# Side-chain swaps at the interface of a nanobody with a BrnT family toxin

The starting design is a 118-residue nanobody (VHH), modelled with all three CDR loops against a BrnT family toxin from Paraburkholderia. All structures and binding outcomes here are computed, and none has been measured.

Target sequence: MYNKSNGIEFDPAKDQINRSKHGVSLALAESFEWDSALDALDDRYAYGEPRFIAYGLISDRVYCLVYTLRGETLRAISLRKANKREVNDYVEQAHYRDAE

Starting design: EVQLVESGGGLVQPGGSLTLSCAASGSTLIFPAMAWYRQAPGKKRELVAGIKSPGYTKYMDSVKGRFTISRDNAKNSVYLQMNSLRAEDTAVYYCAARNGRTPEYDYWGQGTLVTVSS

Structure prediction before any mutation:
């Protein structure tokens, strides 16, 4: 079980956009279950700071969290429910990990 | 191309401490996850501690409160501070890292031996 060592943050303007577009608040990222998360560095963009994409559970549903690091703090950029394809991929990868 | 190199293992008395280090080379990317595993003779390899790039950590129950994992994202390095060592901690300790594309760790070090004995 992963324990959070730092709080999360988010831009209120980004939160409003996320609620409008995806129906969820960025604040929900505080409930993201890191123990079972499948995360990767998003190296497709050359911005001034790294971005990461993580698939993980919030209340037994798979979510896609895009975030960056601000010092030691996770800054949530977007949060949405995973689509069917992403859920299937997550379940397959989670099952493989459990079998080990 | 990516190589993980462990160091810091050795012989220590029960109750003693060791710090293990692992340096990654051949990659400029920050690994989303890094971990320490260990394997004692005749036993399965087991996760000791894991750490993700935003600083989230996890520990096996038997080492909680005694071991501390940390990382230096700029160096793609991971460390394991082991305190209050016990005989059952005797094992080869392996550094592992992954890109987050699979649930398995993609890169493994050669291992460093930790022996806890009088």
């Amino acid at each position: 079980m992963y324990n959070k060592s730092n709080g999360i943050e988010f831009d209120p303007a980004k939160d409003q956009i996320n609620r409008s577009k995806h129906g969820v608040s960025l604040a929900l990222a505080e409930s993201f279950e890191w123990d079972s998360a499948l995360d990767a560095l998003d190296d497709r963009y050359a911005y001034g700071e790294p971005r990461f994409i993580a698939y993980g559970l919030i209340s037994d549903r798979v979510y896609c969290l895009v975030y960056t690091l601000r010092g030691e703090t996770l800054r949530a950029i977007s949060l949405r429910k995973a689509n069917k394809r992403e859920v299937n991929d997550y379940v397959e990868q989670a099952h493989y990990r459990d079998a080990e | 191309e990516v190589q993980l190199v462990e160091s810091g293992g050795g012989l220590v008395q029960p109750g003693g401490s060791l710090t293990l280090s692992c340096a990654a080379s051949g990659s400029t990317l920050i690994f989303p996850a890094m971990a320490w595993y260990r394997q004692a003779p005749g036993k399965k390899r087991e996760l000791v501690a894991g750490i993700k790039s935003p600083g989230y950590t996890k520990y096996m129950d038997s080492v909680k409160g005694r071991f501390t994992i940390s990382r230096d994202n700029a160096k793609n390095s991971v460390y394991l501070q082991m305190n209050s060592l016990r005989a059952e901690d005797t094992a080869v300790y392996y550094c592992a890292a992954r890109n987050g594309r699979t649930p398995e760790y993609d890169y493994w070090g050669q291992g460093t031996l930790v022996t806890v004995s009088s």

Numbering is sequential along each chain and follows no antibody scheme. CDR1 lies against target D39, A40, L41, P50 and F52. CDR2 covers the target's N-terminus, W34, Y67 and L74, while CDR3 reaches the target helix bearing Y96 and R97. Binder K52 and R98 both form salt bridges with target D39. Each variant is made from the working design, meaning the best design up to that point.

## CDR3 and the margins of the interface

The first variant combines G100->Y and E104->V in CDR3. Binder G100 grazes target D39 and A40, and E104 packs against and hydrogen-bonds to target Y96. According to the prediction, this variant binds worse than the working design. It cannot be placed reliably, so the effects of the two swaps remain unresolved.

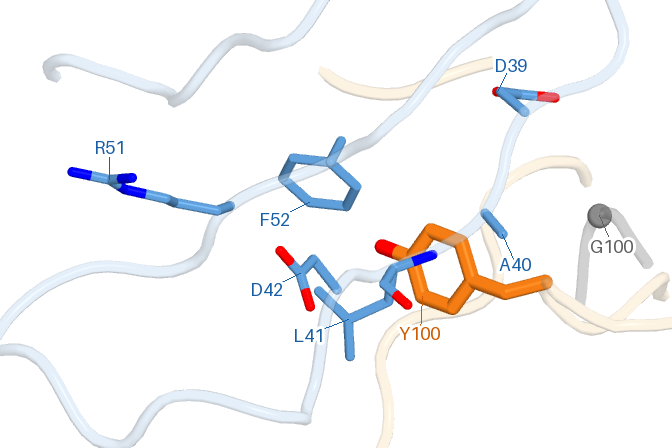
G100->Y, laid onto the earlier design's pose near target D39, A40 and L41, with the old side chain gray, the new one orange and target residues blue. Each close-up shows one of several predicted models, with close polar atoms joined by dashes; the discussion ignores those that don't recur across predictions.

K58->R alters a CDR2 lysine resting on target M1 and Y2. Carrying it, the binder is predicted to bind like the working design, which keeps K58. The arginine leaves those contacts and lies near the like charge of target R97, while binder N99 gains a backbone hydrogen bond to target L41. These changes may offset one another.

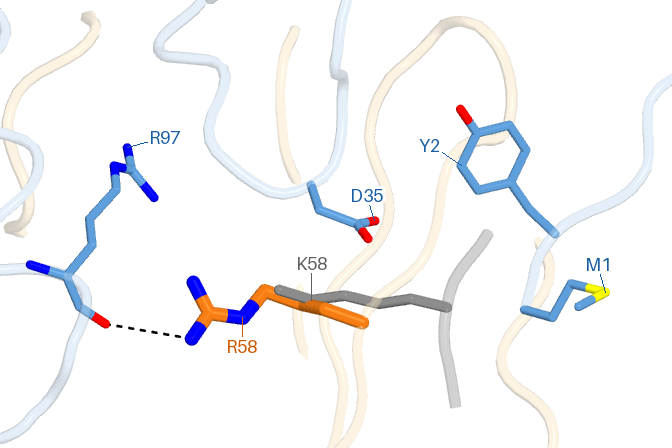
K58->R, with target M1, Y2, D35 and R97.

P32->N and G100->P replace a CDR1 proline that contacts target D39, A40 and L41, and the CDR3 glycine beside the same strand. Placed in the working design, the pair shifts predicted binding unfavorably. No dependable pose emerges, though moving prolines out of one loop and into another could reshape both.

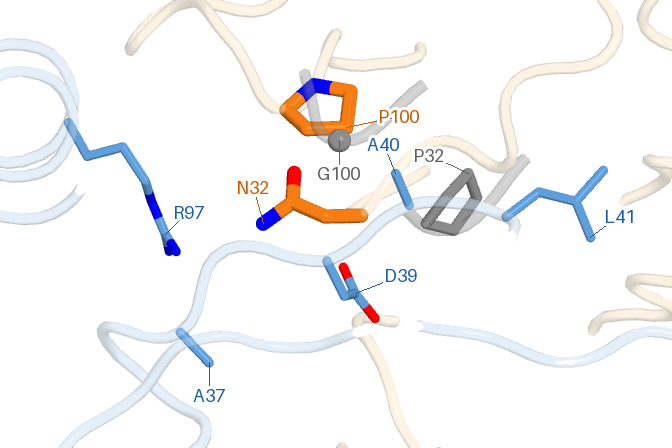
P32->N and G100->P, with target D39, A40 and L41.

E104->G removes the binder side chain that hydrogen-bonds to and leans on target Y96. The computed outcome, relative to the working design, is a loss. The pose is uncertain, but a useful glutamate contact would fit both this result and the earlier variant containing E104->V.

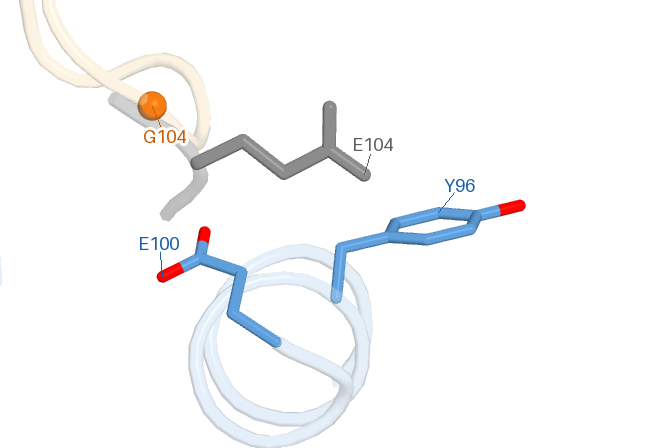
E104->G, with target Y96 and E100.

P103->R changes the neighboring binder proline, which sits against target Y96 and R97. In the prediction, this variant binds no differently from the working design, which is still the starting sequence. The arginine touches only target R97, and the backbone bond from binder N99 to target L41 appears again. The proline's contact with target Y96 thus seems dispensable here.

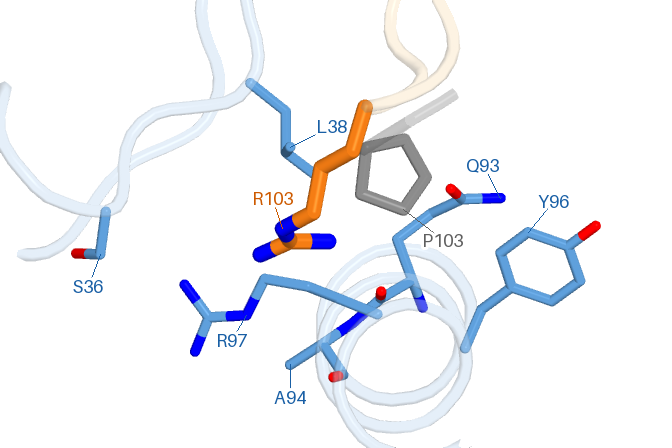
P103->R, with target Q93, Y96 and R97.

## CDR1 and the start of CDR2

P32->A replaces only the CDR1 proline lying on target D39, A40 and L41. With alanine there, the binder is expected to bind better than the working design, and the swap is carried forward. A32 nestles against target A40 and F52, and binder N99 both packs against target L41 and bonds to its backbone. A small nonpolar residue without proline's constraint may let the loops settle along this strand. The backbone bond alone is an unlikely explanation, since it also appears in the neutral variants.

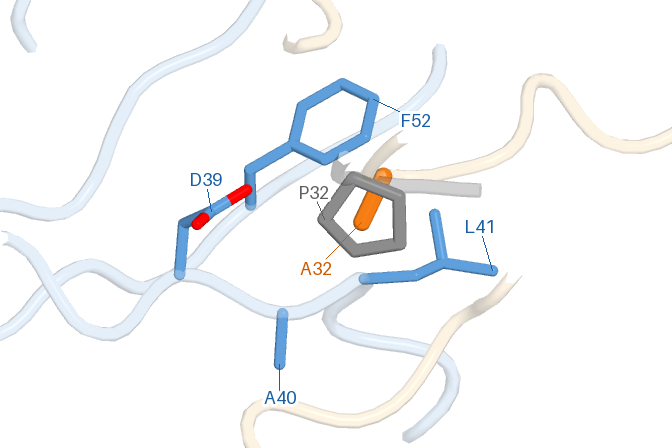
P32->A, with target D39, A40, L41 and F52.

I51->L exchanges a CDR2 residue that only brushes target Y2. In the working design, it shifts modelled binding very unfavorably, and I51 stays. No reliable pose results, and so slight a contact does not explain the loss. The beta-branched isoleucine may support the shape of CDR2 from within.

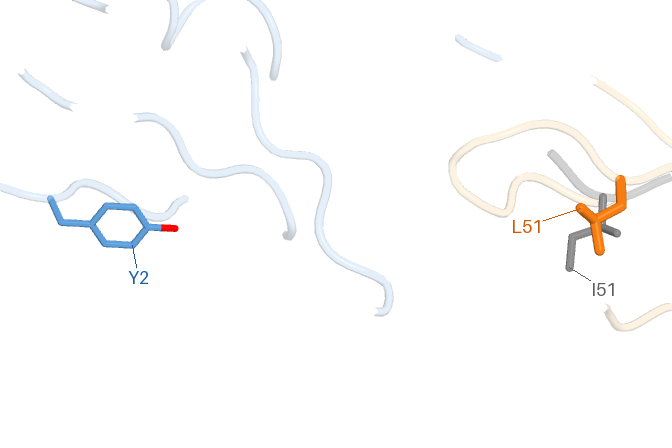
I51->L, with target Y2.

K52->R concerns the binder lysine that touches target Y2, forms a salt bridge with target D39 and hydrogen-bonds to the target backbone at W34 and A37. Against the working design, the predicted outcome is a gain, and R52 is adopted. The arginine preserves these interactions and adds packing against target W34 and A37. Its broad, flat guanidinium group probably fills the site better while still serving both the carboxylate and the backbone carbonyls.

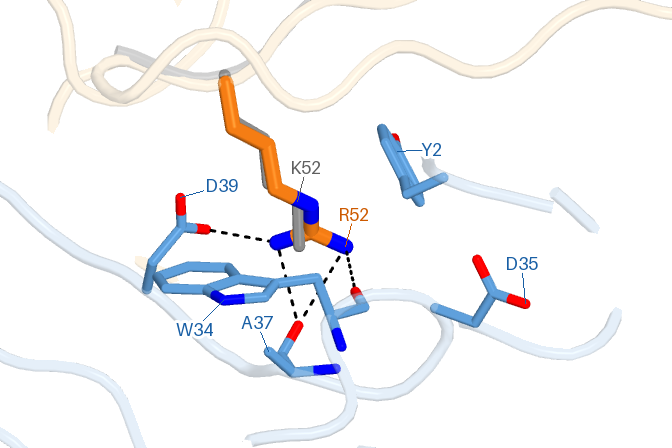
K52->R, with target Y2, W34, A37 and D39.

## Polar contacts of CDR2 and CDR3

Y56->F removes the hydroxyl from a CDR2 tyrosine that lies across target Y2, N3, K4 and W34 and hydrogen-bonds to the last of these. The prediction has this variant binding far worse than the working design. The phenylalanine retains only packing with target W34, and binder R52 no longer packs against target A37, although CDR3 gains contacts with target D39 and E100. The hydroxyl may hold the ring in position at this partly polar site.

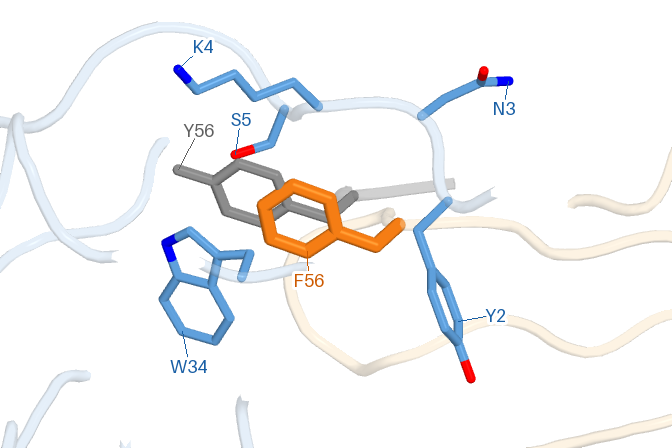
Y56->F, with target Y2, N3, K4 and W34.

N99->D puts a charge on the CDR3 residue that packs against target L41 and pairs with its backbone. Carrying this swap, the binder is computed to bind worse than the working design. The backbone bond survives and binder R101 picks up target D39, but the packing with target L41 disappears. A carboxylate is plausibly a poor neighbor for leucine on an already acidic strand.

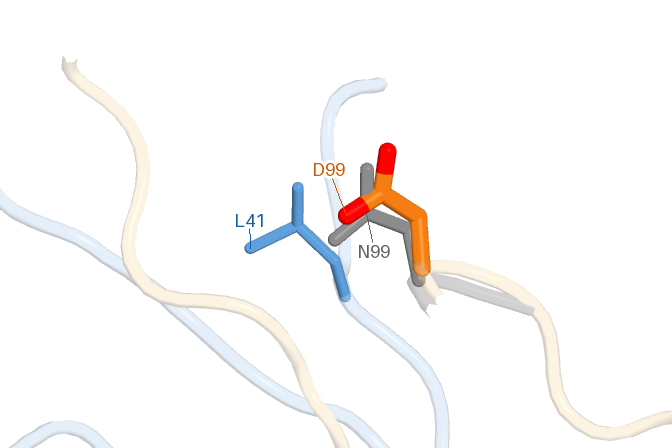
N99->D, with target L41.

Y56->D and R98->L together replace the binder tyrosine between the target's N-terminus and W34, and the CDR3 arginine that engages both the side chain and backbone of target D39. Introduced into the working design, they shift predicted binding sharply for the worse. The complex has no trustworthy pose. Losing either the aromatic packing or the salt bridge could be responsible.

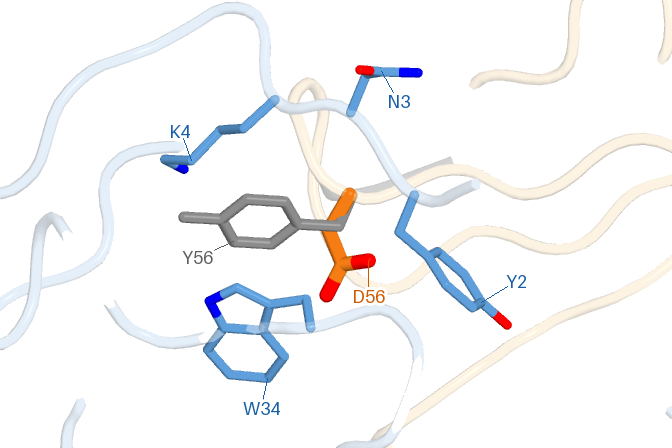
Y56->D, laid onto the earlier design's pose, with target Y2, N3, K4 and W34.

R52->N and T57->Y alter the binder arginine that contacts target Y2, W34, A37 and D39, and a threonine whose backbone pairs with target N3. The modelled outcome, compared with the working design, is a large loss. The binder's placement is uncertain. Asparagine is short and cannot form the salt bridge, which is a likely cost, but the bulk of Y57 may also contribute.

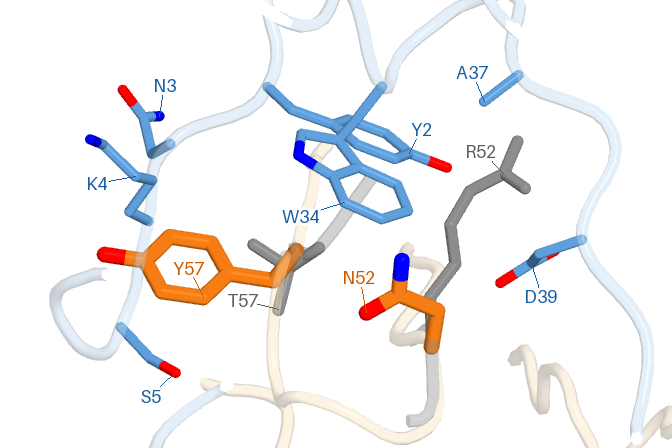
R52->N and T57->Y, with target N3, W34, A37 and D39.

Y56->R substitutes a flexible cation for the binder ring that spans target Y2, N3, K4 and W34. According to the prediction, this variant binds worse than the working design, so Y56 remains. The new arginine touches only target W34. Binder R52 loses its packing with target Y2 and W34, and binder T57 its bond to target N3. Together with Y56->F, this suggests that the site prefers a ring and a polar tip in the same side chain.

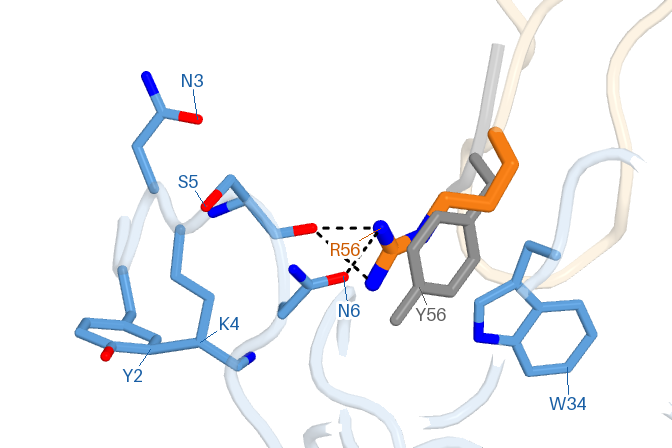
Y56->R, with target Y2, N3, K4 and W34.

## The tips of CDR2 and CDR3

P54->Y and Y56->Q change that same tyrosine and a CDR2 proline that rests on target W34, Y67 and L74 and hydrogen-bonds through its backbone to target K4. Placed in the working design, the pair moves computed binding strongly in the unfavorable direction. Without a credible pose, the contacts offer no explanation, although the result agrees with the other replacements of Y56.

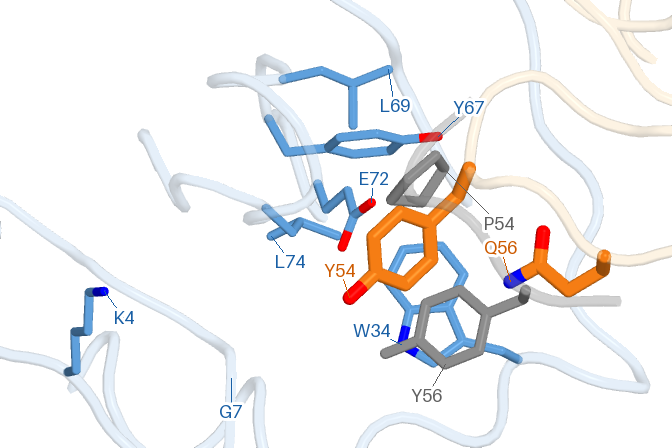
P54->Y and Y56->Q, with target K4, W34, Y67 and L74.

P54->Y alone replaces the proline on target W34, Y67 and L74. With this swap, the binder is predicted to bind far worse than the working design. The tyrosine reaches the same patch but lacks the bond to target K4. Binder A32 loses target F52, and binder R52 stops packing against target Y2 and W34, despite new contacts elsewhere with target D35 and D39. The larger, hydroxyl-bearing side chain may sit awkwardly on this mostly nonpolar surface.

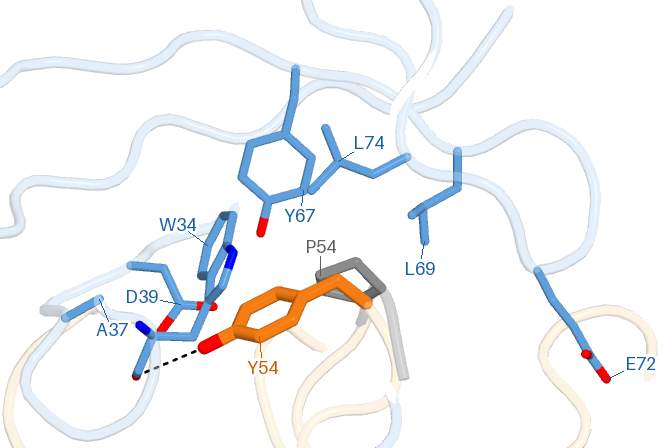
P54->Y, with target W34, Y67, L69 and L74.

P54->F and R101->F replace the same proline and a CDR3 arginine lying against target L38 and Y55. The predicted outcome, with the working design as the comparison, is a gain, and both swaps are carried forward. F54 covers target W34, Y67 and L74, while F101 spreads over target L38, D39, A40, I53 and Y55. Binder Y56 gains a hydrogen bond to target D35, binder S53 loses one to target Y67, and binder R52 gives up some packing.

Both rings plausibly suit their hydrophobic surroundings, but neither swap is tested alone. F54 may avoid the cost of Y54 by lacking the hydroxyl, or F101 may compensate for it.

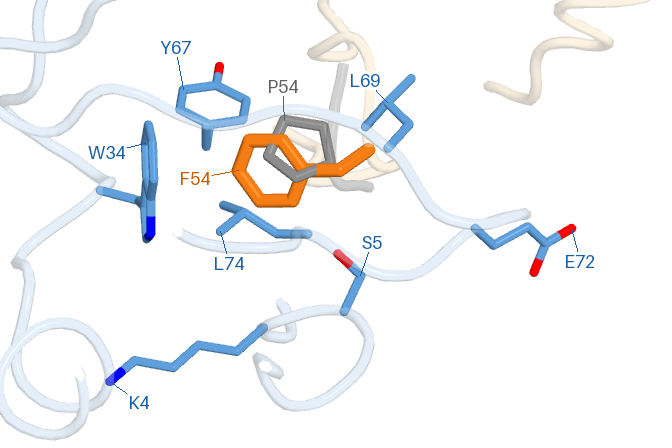
P54->F, with target W34, Y67, L69 and L74.

F101->V shrinks the binder side chain covering target L38, D39, A40, I53 and Y55. By the prediction, this variant binds worse than the working design, which retains F101. Valine reaches only target D39 and A40, suggesting that the ring's value lies in extending to the hydrophobic residues beyond them.

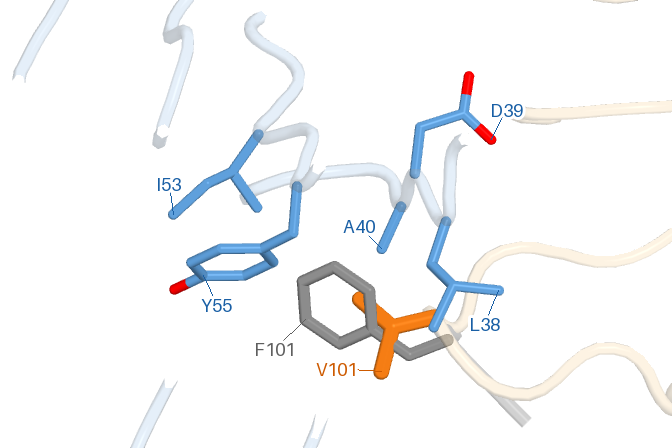
F101->V, with target L38, D39, A40, I53 and Y55.

## The interface as a whole

The best design of the series carries P32->A, K52->R, P54->F and R101->F. It is predicted to bind far better than the starting design, with a confidently modelled interface.

Final design: EVQLVESGGGLVQPGGSLTLSCAASGSTLIFAAMAWYRQAPGKKRELVAGIRSFGYTKYMDSVKGRFTISRDNAKNSVYLQMNSLRAEDTAVYYCAARNGFTPEYDYWGQGTLVTVSS

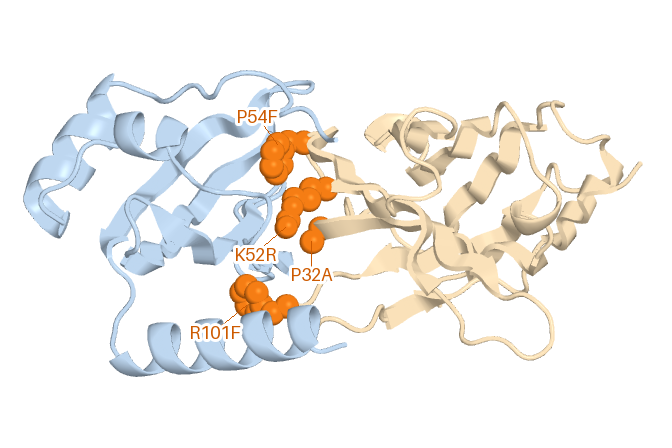
The whole final complex, with the target pale blue, the binder pale orange and side chains that differ from the start as orange spheres.

The predictions favor a binder organized around the target strand from L38 to L41. Target D39 is met by arginines at binder positions 52 and 98, although the evidence for R98 comes only from its contacts and a double swap. Beside them, the models prefer a small alanine at 32, neutral asparagine over aspartate at 99, and a large aromatic residue at 101 that reaches target L38, I53 and Y55.

Around target W34, the predictions favor tyrosine at binder position 56 and isoleucine at 51, and they accept phenylalanine at 54 in company with F101. Binder E104 is best retained, whereas positions 58 and 103 tolerate arginine without benefit. The changes to avoid for predicted binding are replacing Y56, placing tyrosine at 54, shrinking F101 and adding negative charge at 99. Chemical similarity is a poor guide in CDR2, where I51->L and Y56->F are both computed to be very costly.